Designing a Minibinder for a DUF177 Domain-Containing Protein

The target, a DUF177 domain-containing protein from unclassified Elusimicrobiota: MSDCVSLKFPVSQIQENQGLSVSLSVPASLLFAGMDNEVRHDGPVTTALDFTLGGSQILLQARLGGAWIVACCRCLKDHSAVYETDFEETYPLSSDHIDVTGVVRENSLLELPQRSLCSPDCKIPYGENGLEPGQPDPEPKSSPFDALKKLKEN

The starting binder, 75 residues long: SSSSSEEEELLKEYLKILIDFLEGKDVSIEEIFEALRMLQDSEIGHKLVKEAGFEDIEDLRKLVKRKYRERRANQ

Co-folded model of the target and the binder:
């Protein structure tokens, strides 16, 4: 069981410290537990949060890193598709706490799984599925599973 | 062939969801995620995106991301 990771930050702490910078490793279960089972995240979301004070607001500048689990478009082996993103939010000083759980989740979801190979050396039936648009003419359905799933084009 | 035509119709529906979102319709993050994934994973999807006037899928993804963040800022 992992240590309790908090994505809630007291506004008073940010004010007293004249800002706040933290780095967290957020468990995927904290962010994506209610998601459709076909959406799978590989490991935690690395999160760098930088809170600064500006006038009557708090500015958050955040960077996320993570990976989505996807199947190789050739051999169907699961692998990790890495992403990085950043975002900014503003919060009023009148709040008791700033909870960033939602924005972290949403910004991770905006980083779609990319179509990818499990390795540069994976050559077996690359041109099989419709996910590979650069295939030679004749291989729209080369993967055994993709071919069965798509009901052969005829 | 009918199979290719059925895929095209499905992908047009996904593209319409994203265009509606860009025009202000309330679309969930899960619907956005699924629509972009389906279009990205299909040669027909890439073609439809270009025919709709976007430079490519990445261009569409960037516009959707910007619109989503804009919507959050105004909530």
């Amino acid at each position: 069981m992992s240590d309790c990771v908090s994505l809630k930050f007291p506004v008073s702490q940010i004010q007293e410290n004249q800002g706040l910078s933290v780095s967290l490793s957020v468990p995927a279960s904290l962010l994506f537990a209610g998601m459709d089972n076909e959406v799978r995240h590989d490991g935690p979301v690395t999160t760098a949060l930088d809170f600064t004070l500006g006038g009557s607001q708090i500015l958050l500048q955040a960077r996320l890193g993570g990976a989505w689990i996807v199947a190789c478009c050739r051999c169907l082996k699961d692998h990790s598709a890495v992403y990085e993103t950043d975002f900014e939010e503003t919060y009023p000083l009148s709040s008791d706490h700033i909870d960033v759980t939602g924005v972290v989740r949403e910004n991770s979801l905006l980083e779609l799984p990319q179509r990818s190979l499990c390795s540069p050396d994976c050559k077996i039936p690359y041109g099989e599925n419709g996910l590979e648009p650069g295939q030679p003419d004749p291989e729209p359905k080369s993967s055994p599973f993709d071919a069965l799933k798509k009901l052969k084009e005829n | 062939s009918s199979s290719s035509s059925e895929e095209e119709e499905l992908l047009k529906e996904y593209l319409k969801i994203l265009i509606d979102f860009l025009e202000g319709k309330d679309v969930s993050i899960e619907e956005i995620f699924e629509a972009l994934r389906m279009l990205q994973d299909s040669e027909i999807g890439h073609k439809l995106v270009k025919e709709a006037g976007f430079e490519d899928i990445e261009d569409l993804r960037k516009l959707v991301k910007r619109k989503y963040r804009e919507r959050r800022a105004n909530q």

The site centers on a target helix carrying the hydrophobic Leu109 and Leu110 among the polar Arg105, Glu106, Asn107 and Glu111. Nearby lie a strand with Thr85 to Glu89 and loops with Met35 to Val39 and Leu112 to Arg115. The binder meets this surface with its second and fourth helices. All structures and binding effects here are computed, not measured in a laboratory.

Each variant is made from and compared with the parent, the best design so far. Changes are always in the binder, and target residues are marked as such.

In helix 2, Gln40 hydrogen-bonds to the backbone of target Pro113, and Asp41 grazes target Arg115. What happens on changing Gln40 to Glu and Asp41 to Arg?

Prediction: The variant is expected to be a weaker binder, so the starting design remains the parent. It cannot be placed reliably on the target, leaving no new contacts to explain the result.

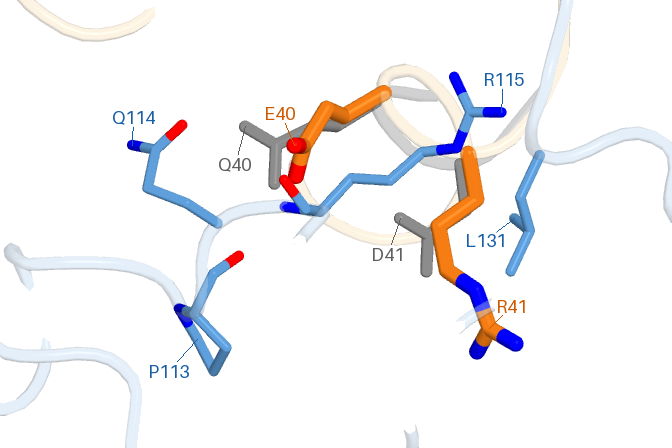
Gln40 to Glu and Asp41 to Arg, overlaid near target Pro113, Gln114 and Arg115, with old side chains gray, new ones orange and target residues blue. Dashes in these pictures mark polar contacts in a single prediction; the discussion ignores those that don't recur across predictions.

Arg61 in helix 4 forms a salt bridge with target Glu111 and rests against target Leu112, while Glu34 and Arg71 have no stable partners. What follows from Glu34 to Met, Arg61 to His and Arg71 to Met?

Prediction: This is expected to be a stronger binder, and it becomes the parent. In a shifted pose, His61 hydrogen-bonds to the target's Leu110 backbone and Gln114. Gln40 also bonds to target Gln114, while Arg69 loses its bond to the target Asp86 backbone. Met34 only brushes target Glu38, and Met71 stays free. The compact histidine may suit this spot, though its effect is not isolated.

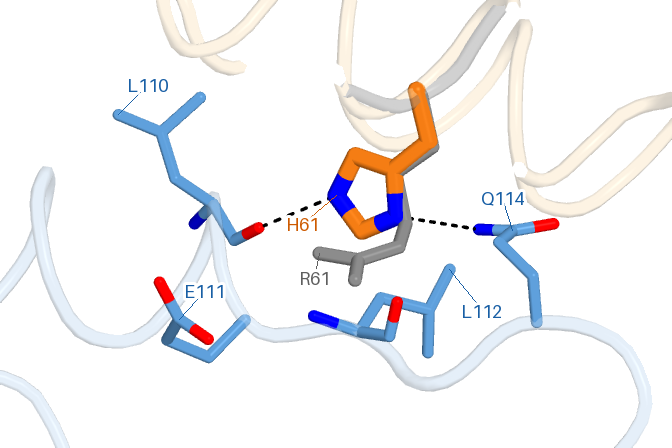
Arg61 to His, overlaid near target Leu110, Glu111, Leu112 and Gln114.

Phe33 in helix 2 lies against target Val39, Trp68, Leu109 and Leu112, and Gln40 bonds to target Pro113 and Gln114. How do Phe33 to Val and Gln40 to Glu fare?

Prediction: A stronger binder is expected, and both changes carry forward. The pose moves again, with Val33 still touching both leucines and Glu40 lying along target Gln114 and forming a salt bridge with target Arg115. The new charge pair may help, as may a smaller side chain that lets the helix settle differently.

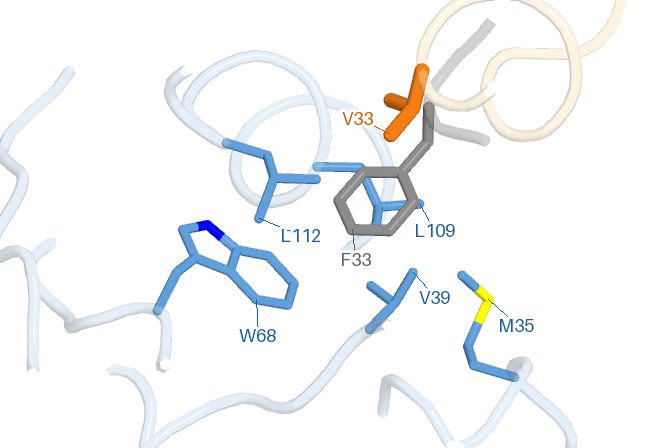
Phe33 to Val, with target Val39, Trp68, Leu109 and Leu112.

Arg37 in helix 2 touches target Leu112, Glu40 pairs with target Arg115, and Arg69 in helix 4 hydrogen-bonds to target Thr85, Asp86 and Asn107. What of Arg37 to Glu, Glu40 to Arg and Arg69 to Ala?

Prediction: The result is expected to be a far weaker binder, with no dependable pose. Arg40 probably repels target Arg115, and alanine cannot supply the side-chain hydrogen bonds of Arg69.

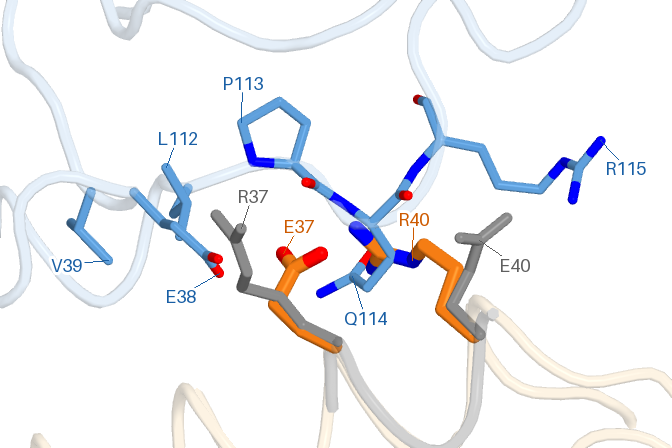
Arg37 to Glu and Glu40 to Arg, overlaid near target Glu38, Leu112 and Arg115.

Ile29 in helix 2 nestles against target Glu106, Leu109 and Leu110, and Arg72 in helix 4 pairs with target Glu89. What do Ile29 to Ala and Arg72 to Met do?

Prediction: They are expected to make a much weaker binder, whose placement is uncertain. Alanine likely leaves the leucines poorly covered, while neutral methionine cannot form a salt bridge.

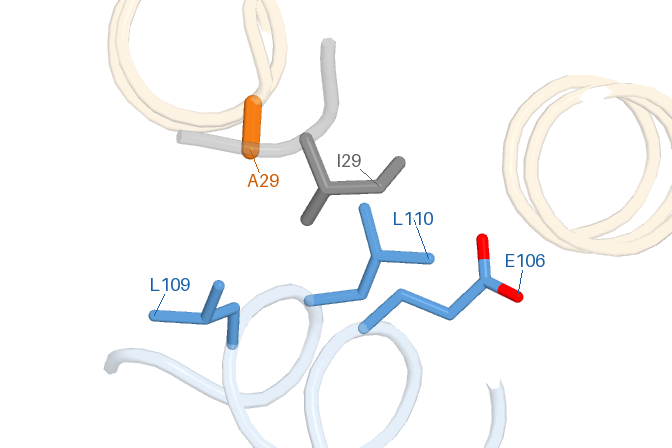
Ile29 to Ala, with target Glu106, Leu109 and Leu110.

Glu30 in helix 2 touches target Met35 and forms a salt bridge with target Arg105, whereas Ile44 in helix 3 makes no lasting contact. What comes of Glu30 to Val and Ile44 to Trp?

Prediction: This variant is expected to be a far weaker binder. Val30 keeps the methionine contact but loses the salt bridge, and Trp44 finds no partner. The missing charge pair is a plausible cause, although bulky tryptophan could also disturb the binder's fold.

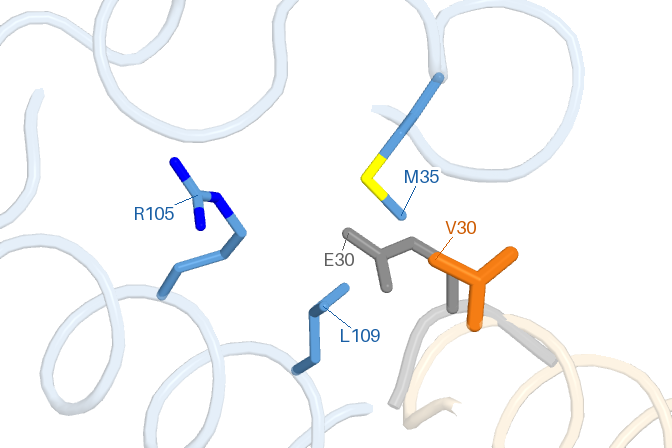
Glu30 to Val, with target Met35, Arg105 and Leu109.

Glu43 in helix 3 has no regular partner, and Arg72 pairs with target Glu89. How does the design respond to Glu43 to Phe and Arg72 to Leu?

Prediction: It is expected to be a much weaker binder, and no clear pose emerges. Leucine has neither the reach nor the charge of arginine, which may matter beside this acidic part of the target.

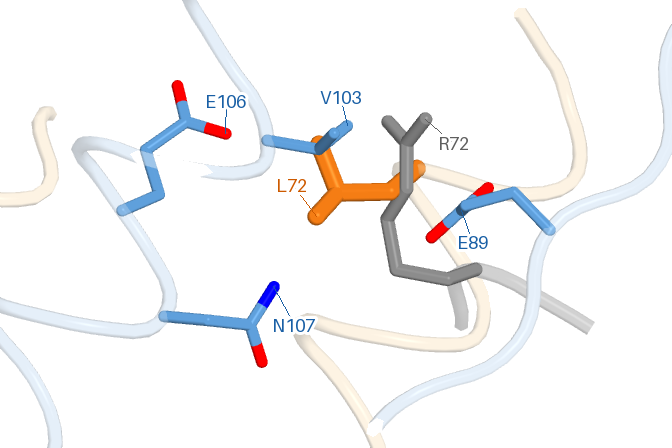
Arg72 to Leu, with target Glu89, Val103, Glu106 and Asn107.

Arg69 hydrogen-bonds to the target's Thr85, Asn107 and Asp86 backbone, while Glu43 is unengaged. What is the effect of Glu43 to Tyr and Arg69 to Tyr?

Prediction: A far weaker binder is expected. Tyr69 bonds to and leans on target Asn107 but loses the strand, and Tyr43 stays unengaged. The pose shifts, bringing Met34 against target Glu38 and Arg72 into a salt bridge with target Glu106. These gains apparently cannot replace arginine's ability to link strand and helix.

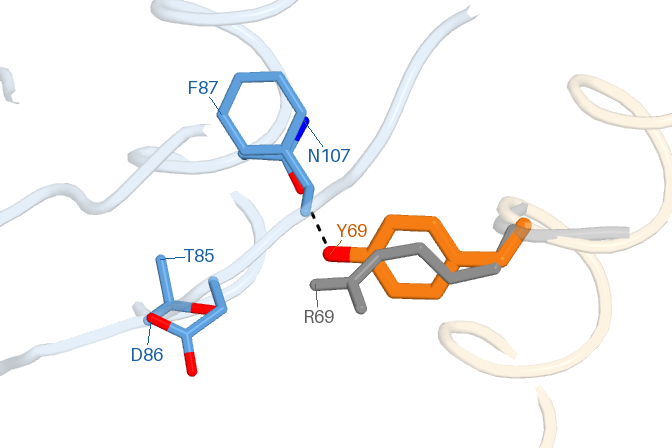
Arg69 to Tyr, with target Thr85, Asp86, Phe87 and Asn107.

In helix 2, Leu36 touches target Gln114 and Arg37 touches target Leu112. Tyr68 in helix 4 covers target Glu106 and Leu110, hydrogen-bonding to the former. What about Leu36 to Gln, Arg37 to Tyr and Tyr68 to Arg?

Prediction: The combination is expected to be a much weaker binder and has no trustworthy pose. Replacing a leucine and an aromatic ring with more polar side chains may cost packing, but the individual effects cannot be separated.

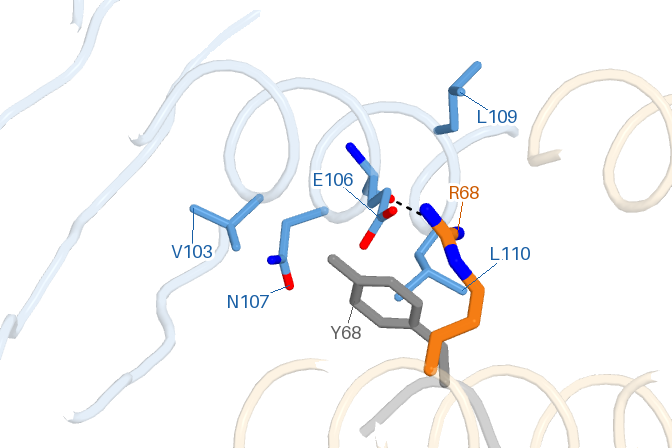
Tyr68 to Arg, with target Glu106, Asn107 and Leu110.

Leu36, Glu40 and helix 4's Ile57 all touch target Gln114, and Glu40 also pairs with target Arg115. Where do Leu36 to Val, Glu40 to Arg and Ile57 to Ala lead?

Prediction: They are expected to give a far weaker binder, with its position unresolved. Like charges would meet at target Arg115, and the two shortened side chains may leave a gap around target Gln114.

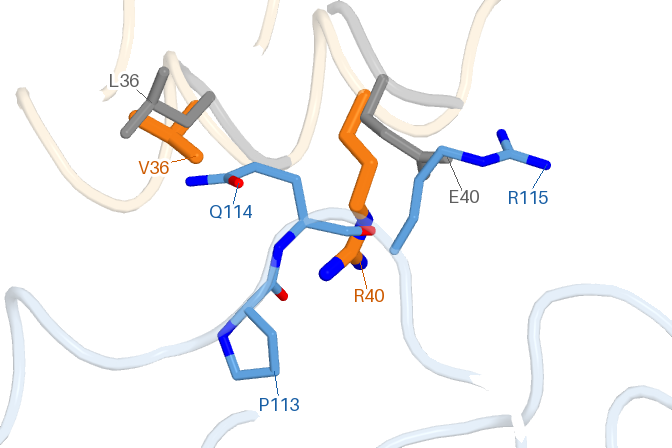
Glu40 to Arg and Leu36 to Val, overlaid near target Pro113, Gln114 and Arg115.

Glu30 contacts target Met35 and Arg105, while His61 bonds to the target Leu110 backbone and touches target Gln114. What results from Glu30 to Tyr and His61 to Asn?

Prediction: Compared with the parent, this is expected to be a much weaker binder. No reliable pose is found, but tyrosine cannot keep the salt bridge, and asparagine may be too short to reach the backbone.

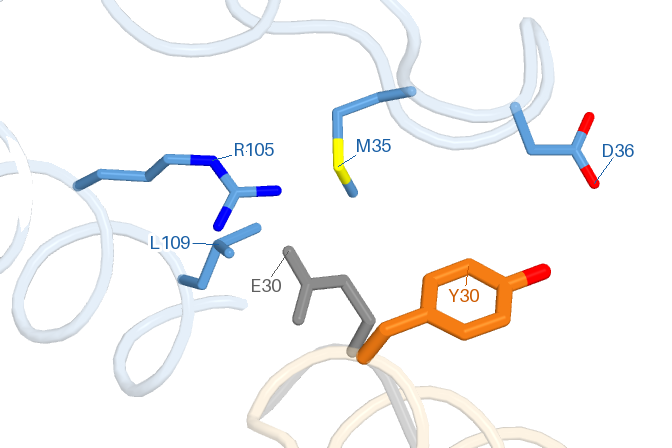
Glu30 to Tyr, overlaid near target Met35, Asp36 and Arg105.

Tyr68 contacts target Glu106 and Leu110, and Arg69 bonds to target Thr85, Asp86 and Asn107. How do Tyr68 to Glu and Arg69 to Glu affect binding?

Prediction: The variant is expected to be a far weaker binder, without a settled placement. The new glutamates would face the target's acidic Asp86, Glu89 and Glu106, so repulsion probably adds to the loss of packing and hydrogen bonds.

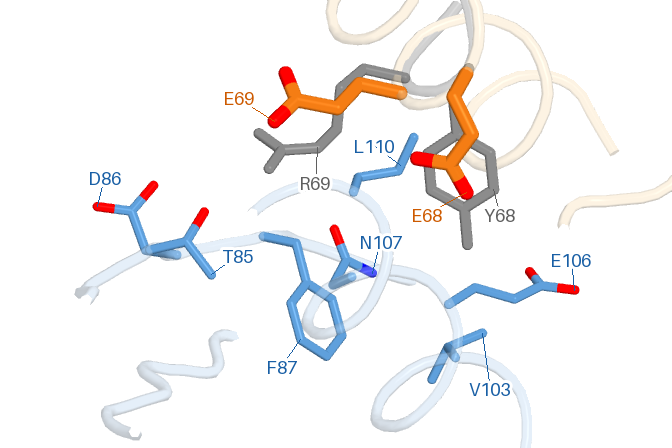
Tyr68 to Glu and Arg69 to Glu, overlaid near target Thr85, Asp86, Glu106 and Asn107.

Glu40, Lys65 and Arg72 form salt bridges with target Arg115, Glu111 and Glu89, respectively, and Lys65 in helix 4 also touches target Leu110. What happens with Glu40 to Ser, Lys65 to Glu and Arg72 to His?

Prediction: A much weaker binder is expected, and its pose is in doubt. All three charge pairs are probably lost, and Glu65 would confront another acid.

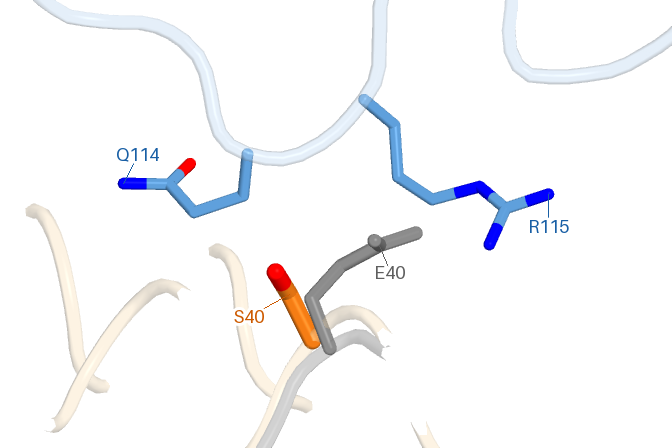
Glu40 to Ser, overlaid near target Gln114 and Arg115.

In this parent, Asp41 has no consistent contact and Ile57 rests on target Gln114. What follows from Asp41 to Arg and Ile57 to Val?

Prediction: This variant is expected to be a far stronger binder and becomes the parent. Arg41 and Arg37 both form salt bridges with target Glu38, Val57 retains the Gln114 contact, and Glu30 now also lies against target Arg105. Better charge matching is the likely gain, though valine may contribute. Glu40 with Arg41 was unfavorable in the starting design, which suggests that their value depends on the surrounding residues and pose.

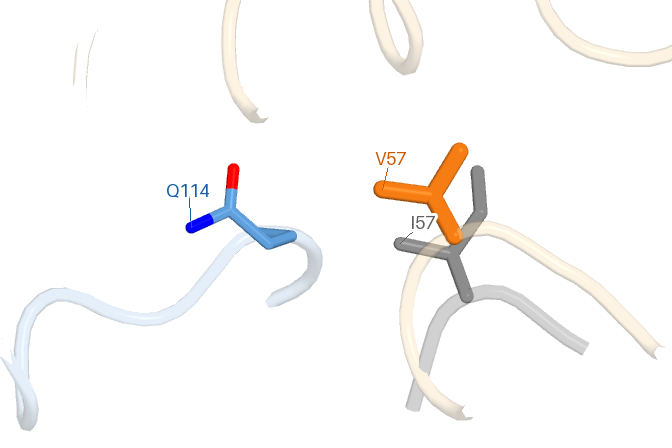
Ile57 to Val, with target Gln114.

Neither Tyr14 in helix 1 nor Ala35 in helix 2 holds a contact with the target. What do Tyr14 to Ala and Ala35 to Ser do?

Prediction: The variant is expected to be about as strong a binder as the parent, which is retained. Ala14 skims target Leu148, and Ser35 stays free. Glu6, Leu10 and Glu13 gain contacts with target Lys149, Phe145 and Lys152, while Glu30 loses its packing against target Arg105. Added contacts near the end of the target chain seem to bring no net benefit.

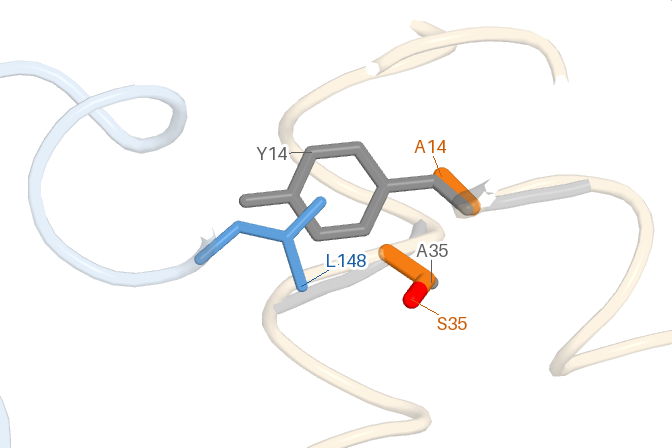
Tyr14 to Ala and Ala35 to Ser, overlaid with target Leu148.

Glu30 touches target Met35 and pairs with target Arg105, Leu36 meets target Gln114, and Glu58 in helix 4 has no firm partner. How do Glu30 to Gln, Leu36 to Ile and Glu58 to Gln fare?

Prediction: Together they are expected to yield a much weaker binder. Gln30 keeps the methionine contact but trades the salt bridge for a hydrogen bond. At target Gln114, Ile36 holds on, Gln58 makes faint contact and His61 gains a hydrogen bond, but Val57 lets go. Leu10 and Met38 pick up target Phe145 and Pro144. The result suggests that charge matters at position 30, although the rearranged packing could also be responsible.

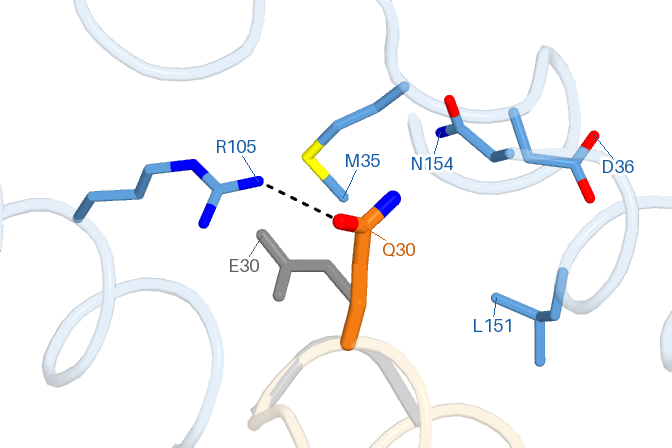
Glu30 to Gln, overlaid near target Met35, Asp36 and Arg105.

Ile29 sits against target Glu106, Leu109 and Leu110, and Leu36 against target Gln114. What comes of Ile29 to Glu and Leu36 to Gly?

Prediction: The design is expected to be a far weaker binder, with no convincing pose. Glu29 would put a charge beside two leucines and an acid, while glycine removes a side chain and may loosen helix 2.

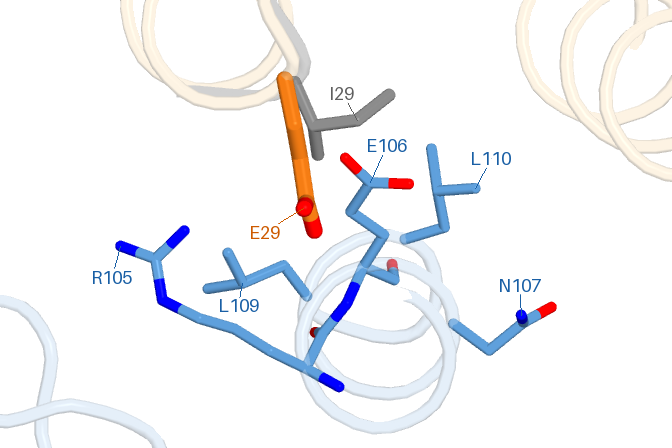
Ile29 to Glu, overlaid near target Glu106, Leu109 and Leu110.

The best design overall carries Phe33 to Val, Glu34 to Met, Gln40 to Glu, Asp41 to Arg, Ile57 to Val, Arg61 to His and Arg71 to Met. It is expected to be a far stronger binder than the starting design, and its interface is modelled with confidence.

Its sequence: SSSSSEEEELLKEYLKILIDFLEGKDVSIEEIVMALRMLERSEIGHKLVKEAGFEDVEDLHKLVKRKYREMRANQ

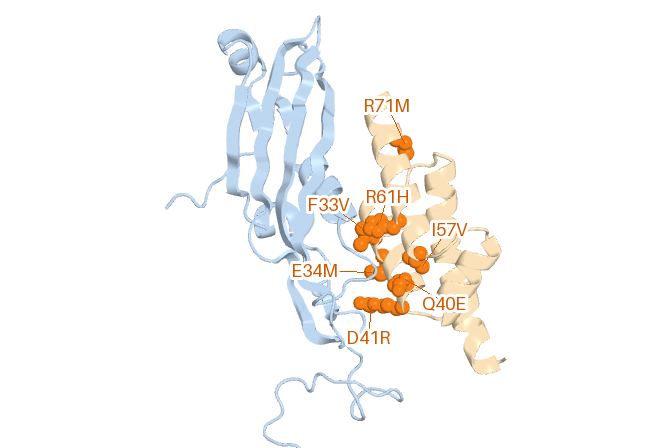
The whole final complex, with the target pale blue, the binder pale orange and side chains that differ from the start as orange spheres.

The predictions favor a binder that covers the target's leucines and matches the charges around them. Because changes always came in groups, each position's role is an inference. At the center, hydrophobic Ile29 and Val33 and aromatic Tyr68 cover target Leu109 and Leu110. Aliphatic Leu36 and Val57 flank target Gln114 together with His61, which also bonds to the target backbone. A long hydrogen-bond donor, Arg69, links the target's strand and helix.

Around this center, the predictions favor acids at binder positions 30 and 40, facing target Arg105 and Arg115. They favor bases at 37 and 41 for target Glu38, at 65 for target Glu111 and at 72 for target Glu89. They disfavor neutralizing or reversing those charges, shrinking or charging Ile29, putting a charged residue in place of Tyr68, and giving up the hydrogen bonds of Arg69.